# Nanobody mutations at an interface with uridylate kinase

The target is an archaeal uridylate kinase, the enzyme that phosphorylates UMP to UDP. The site considered here consists of glycine-rich loops and neighboring helices that carry both hydrophobic and charged side chains.

Target sequence: MLSRYVISLGGSLLSPREGLLEYLEEFRDLLLNELEEERQFFIVTGGGELARKYMDFSRGAGASQYHLDLIGIEATRMNALLLSSYFGEFSNGEPFRTVEEAALYGELYPVVVGGGTVPGHSTDAVSALVAERVGAELFVNLTAVDGVYDRDPRKHEDARLLEKISTEELLRLTVSGGFSAGTHMVIDPLAAVILHRSGIKCAVANGSKLDNLKSILRGEEFAGTLILPSGGCR

Starting nanobody sequence: QLQLVESGGGLVQAGGSLRLSCTASGSIYTLGWFRQGPGKEREFVAYIEYGDGDTYYADSVKGRFTISRDNAKNTLYLQMNSLKSEDTAVYYCAAHLGLAEGPKIVWGKGTRVTVSS

The predicted pose of the binder on its target:
Amino acid sequence: MLSRYVISLGGSLLSPREGLLEYLEEFRDLLLNELEEERQFFIVTGGGELARKYMDFSRGAGASQYHLDLIGIEATRMNALLLSSYFGEFSNGEPFRTVEEAALYGELYPVVVGGGTVPGHSTDAVSALVAERVGAELFVNLTAVDGVYDRDPRKHEDARLLEKISTEELLRLTVSGGFSAGTHMVIDPLAAVILHRSGIKCAVANGSKLDNLKSILRGEEFAGTLILPSGGCR
Amino acid sequence: QLQLVESGGGLVQAGGSLRLSCTASGSIYTLGWFRQGPGKEREFVAYIEYGDGDTYYADSVKGRFTISRDNAKNTLYLQMNSLKSEDTAVYYCAAHLGLAEGPKIVWGKGTRVTVSS
Repeated sequence: MLSRYVISLGGSLLSPREGLLEYLEEFRDLLLNELEEERQFFIVTGGGELARKYMDFSRGAGASQYHLDLIGIEATRMNALLLSSYFGEFSNGEPFRTVEEAALYGELYPVVVGGGTVPGHSTDAVSALVAERVGAELFVNLTAVDGVYDRDPRKHEDARLLEKISTEELLRLTVSGGFSAGTHMVIDPLAAVILHRSGIKCAVANGSKLDNLKSILRGEEFAGTLILPSGGCR
Repeated sequence: QLQLVESGGGLVQAGGSLRLSCTASGSIYTLGWFRQGPGKEREFVAYIEYGDGDTYYADSVKGRFTISRDNAKNTLYLQMNSLKSEDTAVYYCAAHLGLAEGPKIVWGKGTRVTVSS
């Protein structure tokens, strides 16, 4: 029986840069090696800098939030296409367009790749919905920061990385911070609600450090935040 | 700029019902209700998705509260039945904005609900 993992791959990690080729090759090789352990991966890519730049131009023209989200979805899907090209025949070539399509591709491919689906859903929300739909063992959020902090580390030198929290605490942090304005949210509130109701274990880590991802997939200690569904740390 | 205006709060006896409304000044995708009780942190109450209309509820309100939306009116509703004193709070409407902008929530100013015994 396959163990299923969902990876929300932050779009900033996919921005064009020197070394991106090597990064993607290492990411591919890491996941392909894990397939030998009867594992399956669903990967949802973010939009990153490309999405932000195009959305800024469209916002300048007065575009609605709906239209901005459509632009963002296309950017996430372009990043998904890029990623799928590294997996070749191990993955679906065309990024999935819906959560149900991701589940269907899971019957065919050991690596399933997609991006955004509909306006109003972040790629974290899509990832959480896929995780719920396929009964994922672990949801992994790979981002540009080291994990979940008790306050915005860009604004507070005394911000503390939380090594272990519950899905309830994650949800509380996402909504408390949002009200105070300027508080950093690692995972959006809808994604947090879905993960909490589904009882799915989560890990949040800096995705630039692929040895860290390896540790997460092996259930070992890692640099980041472990999020448990049963009401917190024991 | 998106603005959210809540209404429908008030004083109600335990066991009673109340319906909250939230009117948005523009298009919105995912909307929710949150609340903050006396001396407590703000907590999630309910979400409703754009499109399919899937709903999500906090355990404490399941079976008693119903979230719904009227897209033609850009209005979100929260029907609250079988109210308890624990439901006393300021209720906030919230809208999730932006796919690639990262998580961002626009909040309303809130409407007060007081449940008396």

All structures and effects on binding are computed, not measured, and reflect how a structure prediction model judges the interface. Residues are numbered sequentially along each chain, not by an antibody scheme. Each mutant is made from the parent sequence, meaning the best design so far.

## CDR3 with CDR1 and CDR2

The first mutant, Thr55Tyr/Glu101Gly/Lys104Leu, adds an aromatic ring to the binder's CDR2 and removes two charges from CDR3. The starting nanobody has no reliable placement on the target, so its residues have no assignable contacts. Given these mutations, the model expects diminished binding. The mutant cannot be placed reliably either, which leaves the loss unexplained.

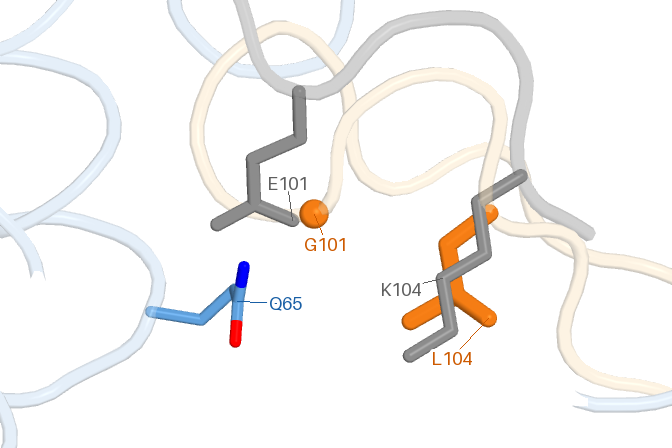
Glu101Gly and Lys104Leu near target Gln65, with the old binder laid onto the new pose, old side chains in gray, new ones in orange and target residues in blue. In every panel, a dashed line is a polar contact in that particular model; some don't hold up in repeat predictions, and the text doesn't count them.

Tyr29Arg/Lys104Glu/Ile105Arg puts arginine in CDR1 and CDR3 and reverses the charge at position 104. In this variant, the binder's predicted hold on the target is weaker. Its position remains uncertain, so no partner can be identified for the new charges.

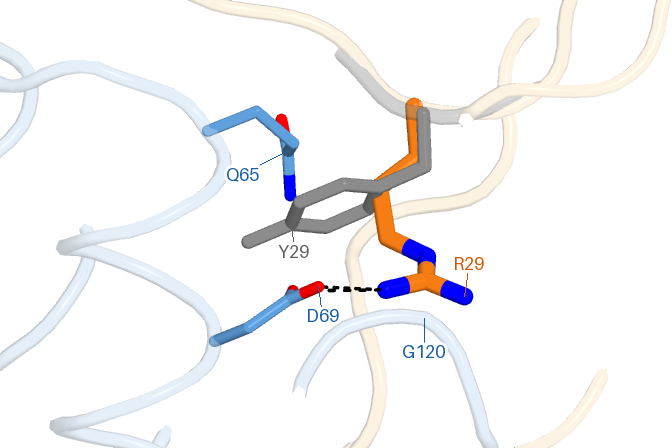
Tyr29Arg with target Gln65, Asp69 and Gly120, the old binder laid onto the new pose.

Thr55Ile/Ala100Gly/Ile105Val makes a CDR2 position hydrophobic and trims two CDR3 side chains. When these mutations are modeled, the complex is destabilized. No dependable contacts emerge to show why.

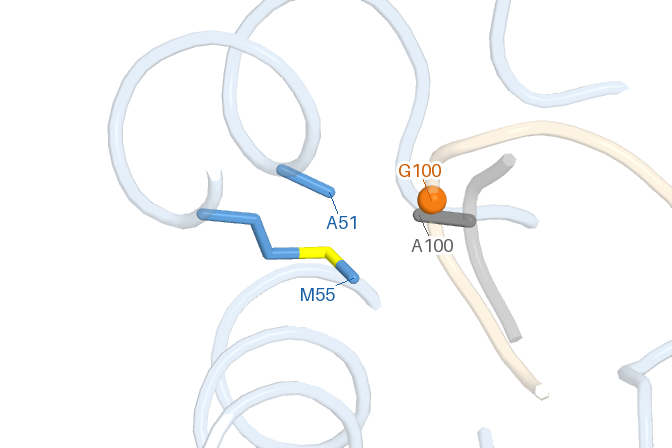
Ala100Gly with target Ala51 and Met55.

Tyr47Trp/His96Asp/Pro103Ile enlarges the ring at the edge of CDR2, while CDR3 gains an acid and loses a proline. Given this combination, the model expects poorer binding. The binding geometry is again unresolved, and the effects of the individual mutations cannot be separated.

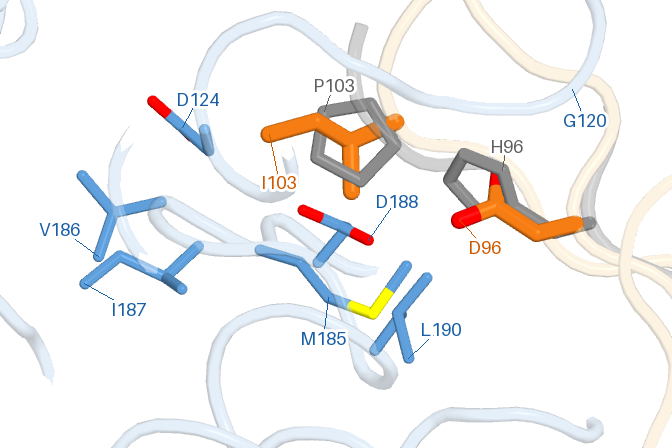
Pro103Ile and His96Asp with target Gly120, Asp124, Asp188 and Leu190.

Tyr29Arg/Tyr47Gly/Glu101Ile removes two aromatic side chains and makes an acidic CDR3 position hydrophobic. In this variant, the computed hold on the target is weaker, with no settled orientation to interpret. The starting nanobody remains the parent sequence.

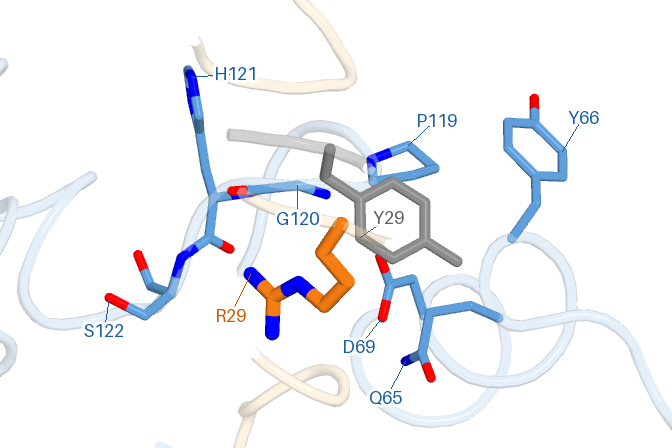
Tyr29Arg with target Tyr66, Asp69 and the loop from Pro119 to Ser122.

Glu49Asp/Gly51Tyr/Ile105Leu shortens an acid in CDR2, gives a nearby glycine position an aromatic ring and changes the branching of a CDR3 side chain. When these mutations are modeled, the complex is stabilized, and all three are carried forward. The binder now adopts a defined pose. Its Asp49 hydrogen-bonds to target His121, and its Leu105 rests against target Pro189. Binder Tyr51 lies on target Val118 and Pro119 and hydrogen-bonds to the Pro119 backbone. Tyrosine plausibly suits this loop because it offers both a flat nonpolar face and a polar group, although its contribution is not isolated.

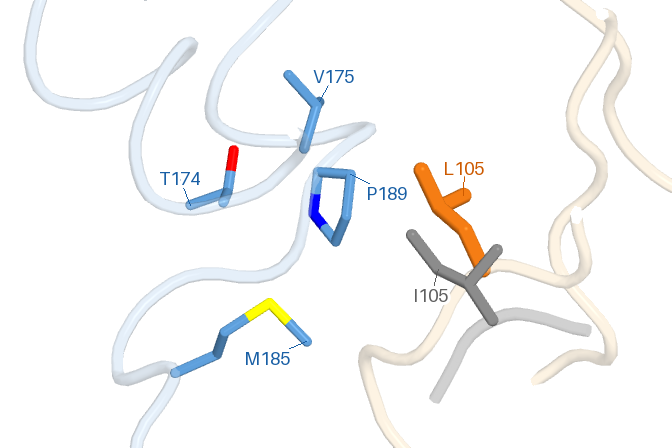
Ile105Leu with target Thr174, Val175, Met185 and Pro189.

## The target's Pro119 loop and Asp188 region

Tyr29Arg/Tyr51Phe/Gly98Arg alters three binder residues around the target loop. In the parent sequence, Tyr29 contacts target Tyr66, Pro119 and Gly120 and hydrogen-bonds to the Tyr66 backbone. Binder Tyr51 covers target Val118 and Pro119, while Gly98 grazes target Asp69 and Gly120. Given these mutations, the model expects greatly diminished binding, and the defined pose is lost. Phenylalanine lacks tyrosine's hydroxyl and the arginines may crowd the loop, either of which could contribute.

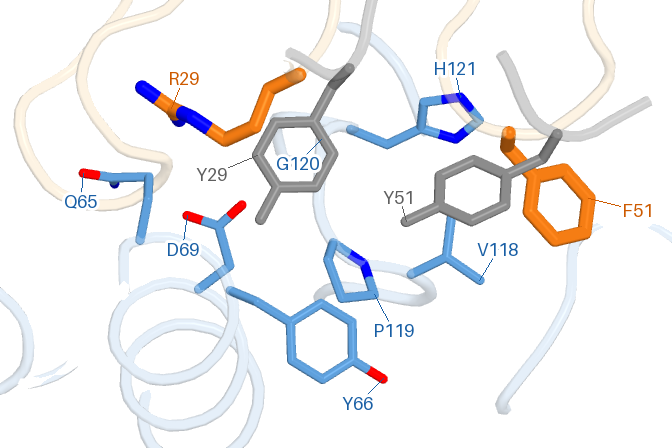
Tyr29Arg and Tyr51Phe with target Tyr66, Asp69, Val118, Pro119 and Gly120.

Tyr56Glu/His96Met/Leu105Asp changes the residues facing the adjacent patch. Binder Tyr56 lies against target Val193 and Arg197, His96 hydrogen-bonds to target Asp188, and Leu105 touches target Pro189. In this variant, the predicted hold on the target is weaker. The binder takes a different pose, in which Glu56 forms a salt bridge with target Lys155, Met96 meets target Arg154 and Asp105 brushes target Glu157. The acids probably fit the original, largely nonpolar patch poorly, and the new salt bridge does not appear to compensate.

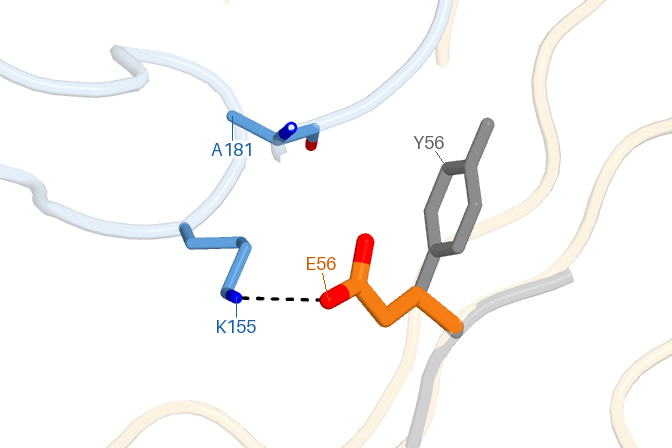
Tyr56Glu with target Lys155 and Ala181, the old binder laid onto the new pose.

His96Arg/Glu101Asn/Pro103Arg makes CDR3 more positive. In the parent sequence, His96 and Pro103 both contact target Asp188, and Glu101 forms a salt bridge with target Arg59. When the mutant is modeled, the complex is destabilized and has no reliable geometry. Arginine could in principle pair with the target aspartate, but two such long side chains may not fit here.

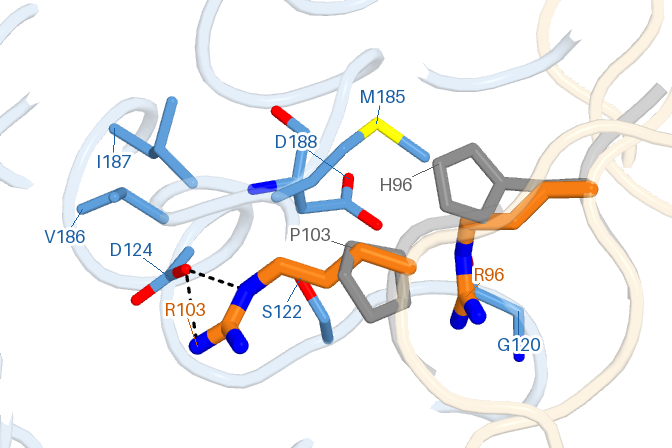
Pro103Arg and His96Arg with target Gly120, Ser122, Asp124 and Asp188.

Tyr51Met/Tyr56Gln/Gly98His replaces the binder ring on target Val118 and Pro119 and the ring on target Val193 and Arg197. It also adds a side chain beside target Asp69 and Gly120. Given these mutations, the model expects much poorer binding and can no longer place the binder with confidence. Lost aromatic packing and crowding at position 98 are both plausible causes.

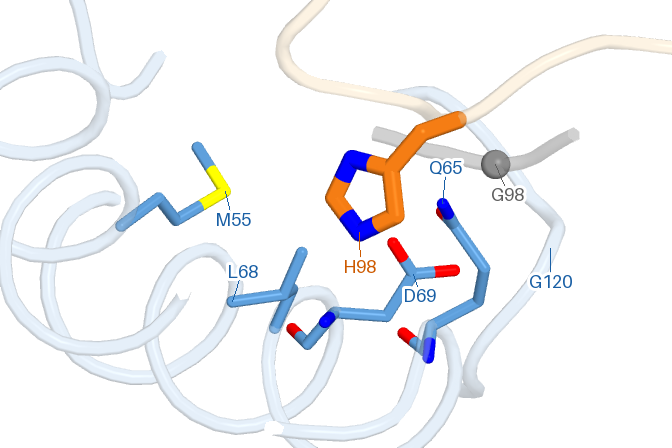
Gly98His with target Gln65, Asp69 and Gly120, the mutant laid onto the earlier design's pose.

Tyr29Asp/Asp49Lys/Tyr51Val removes both binder tyrosines that touch target Pro119 and reverses the charge of the residue bonded to target His121. In this variant, the predicted hold is far weaker, and no contacts can be trusted. The likely reason is that several supports for the same target loop disappear together.

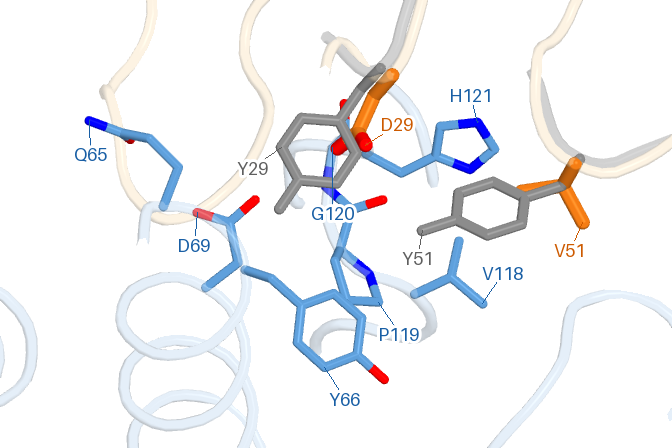
Tyr29Asp and Tyr51Val with target Tyr66, Val118, Pro119 and His121, the mutant laid onto the earlier design's pose.

## The target's Ile73 helix and the adjoining loop

Leu31Ser/Leu99Ala/Pro103Ile shrinks two leucines and replaces the CDR3 proline. Binder Leu31 has no consistent target contact, and Pro103 touches target Asp188. Binder Leu99 sits against target Gly72, Ile73 and Ser122, with its backbone hydrogen-bonded to target Asp69. When these mutations are modeled, the complex is greatly stabilized, and the mutant becomes the parent sequence.

The pose shifts so that Ala99 meets target Asp69, Ile73 and Pro119, while Ile103 spans target Gly120, Ser122 and Asp188. Elsewhere, binder Thr30 gains a hydrogen bond to the target Gly120 backbone, and binder Glu41 gains a salt bridge with target Arg172. Binder Tyr29 gives up its packing against target Tyr66 and Gly120, and Glu101 loses its salt bridge with target Arg59. A smaller residue at 99 and a freer backbone at 103 may let CDR3 seat more closely. Pro103Ile also occurs in an earlier, unfavorable mutant, so it does not guarantee a gain.

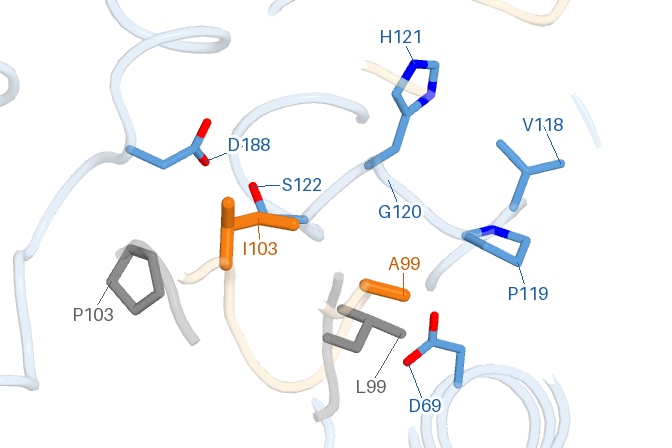
Leu99Ala and Pro103Ile with target Asp69, Pro119, Gly120, Ser122 and Asp188.

Tyr56Asp/Ala100Ser/Glu101Trp changes contacts with several target helices. Binder Tyr56 now lies on target Leu190, Val193, Ile194 and Arg197, and Glu101 touches target Met55. Binder Ala100 contacts target Ile73 and shares a backbone hydrogen bond with target His121. Given these mutations, the model expects sharply diminished binding and finds no dependable pose. A short acid probably cannot replace a ring on that hydrophobic surface, though the CDR3 mutations may also contribute.

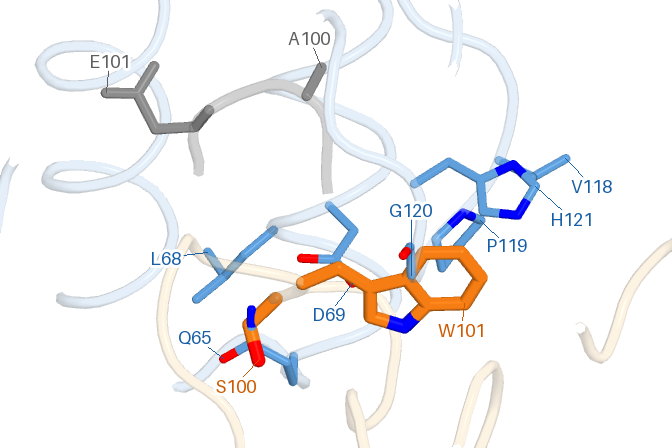
Glu101Trp and Ala100Ser with target Gln65, Asp69, Pro119 and His121, the mutant laid onto the earlier design's pose.

Asp49Arg/Tyr51Ile/Ala99Asn replaces the binder's hydrogen-bond partners for target His121 and Pro119, along with the alanine beside target Asp69 and Ile73. In this variant, the computed hold is much weaker, and the binder's placement becomes uncertain. Arginine is probably a poor match for a short acid's position, and isoleucine has neither the ring nor the hydroxyl of tyrosine.

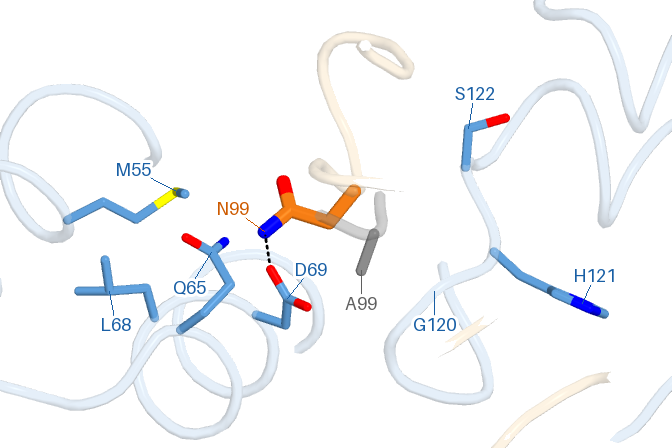
Ala99Asn with target Asp69, Gly120, His121 and Ser122.

Tyr29Phe/Asp49Glu/Ala100Arg removes the hydroxyl from a ring touching target Pro119, lengthens the acid bonded to target His121 and enlarges the residue against target Ile73. When the mutant is modeled, the complex is strongly destabilized and loses its defined pose. Crowding by Arg100 is a reasonable inference, but the two conservative mutations cannot be assumed harmless.

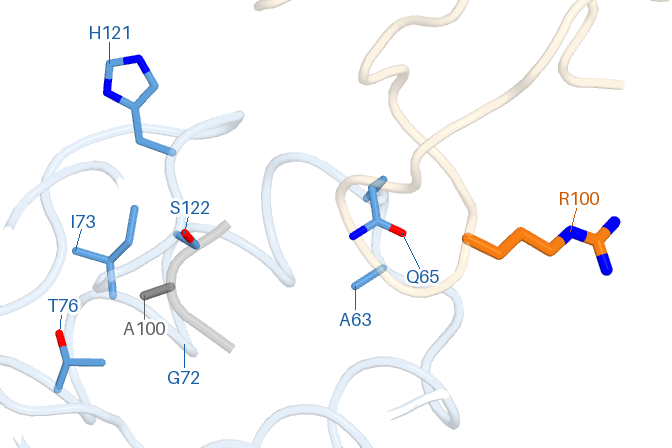
Ala100Arg with target Gly72, Ile73, Thr76 and His121, the mutant laid onto the earlier design's pose.

## The whole interface

The best design carries Leu31Ser/Glu49Asp/Gly51Tyr/Leu99Ala/Pro103Ile/Ile105Leu. It is predicted to bind far better than the starting nanobody, through a confidently modeled interface.

Final sequence: QLQLVESGGGLVQAGGSLRLSCTASGSIYTSGWFRQGPGKEREFVAYIDYYDGDTYYADSVKGRFTISRDNAKNTLYLQMNSLKSEDTAVYYCAAHLGAAEGIKLVWGKGTRVTVSS

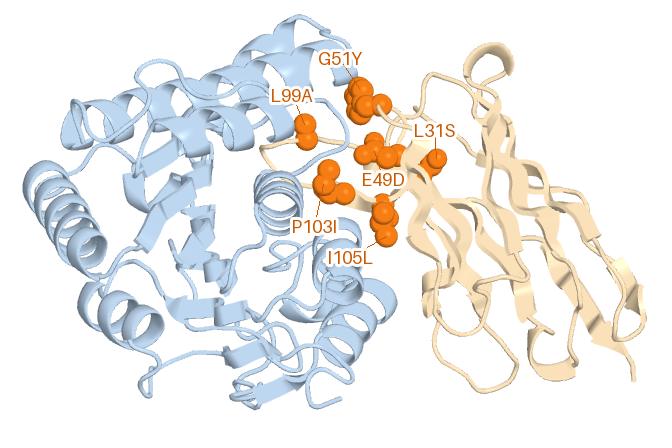
The final complex, with the target in pale blue, the binder in pale orange and side chains that differ from the start as orange spheres.

The predictions favor a binder that surrounds the target loop from Val118 to Ser122 and hydrogen-bonds to its backbone, as binder Thr30, Tyr51, Gly98 and Ala100 do. Around this loop, the preferred binder side chains are a short acid at 49, tyrosine at 51, an aromatic ring at 29, histidine at 96, small residues from 98 to 100 and isoleucine at 103.

Beside the loop, the binder's aromatic Phe44, Tyr47 and Tyr56 cover the hydrophobic surface around target Val193. Binder Glu41 and Asp54 add salt bridges to target Arg172 and Arg197, respectively.

The predictions disfavor mutants that replace Asp49, Tyr51 or Tyr56, add bulk from 98 to 100, or introduce new charges into CDR3. Because every mutant combines several mutations, these preferences are inferences from combinations and not isolated effects.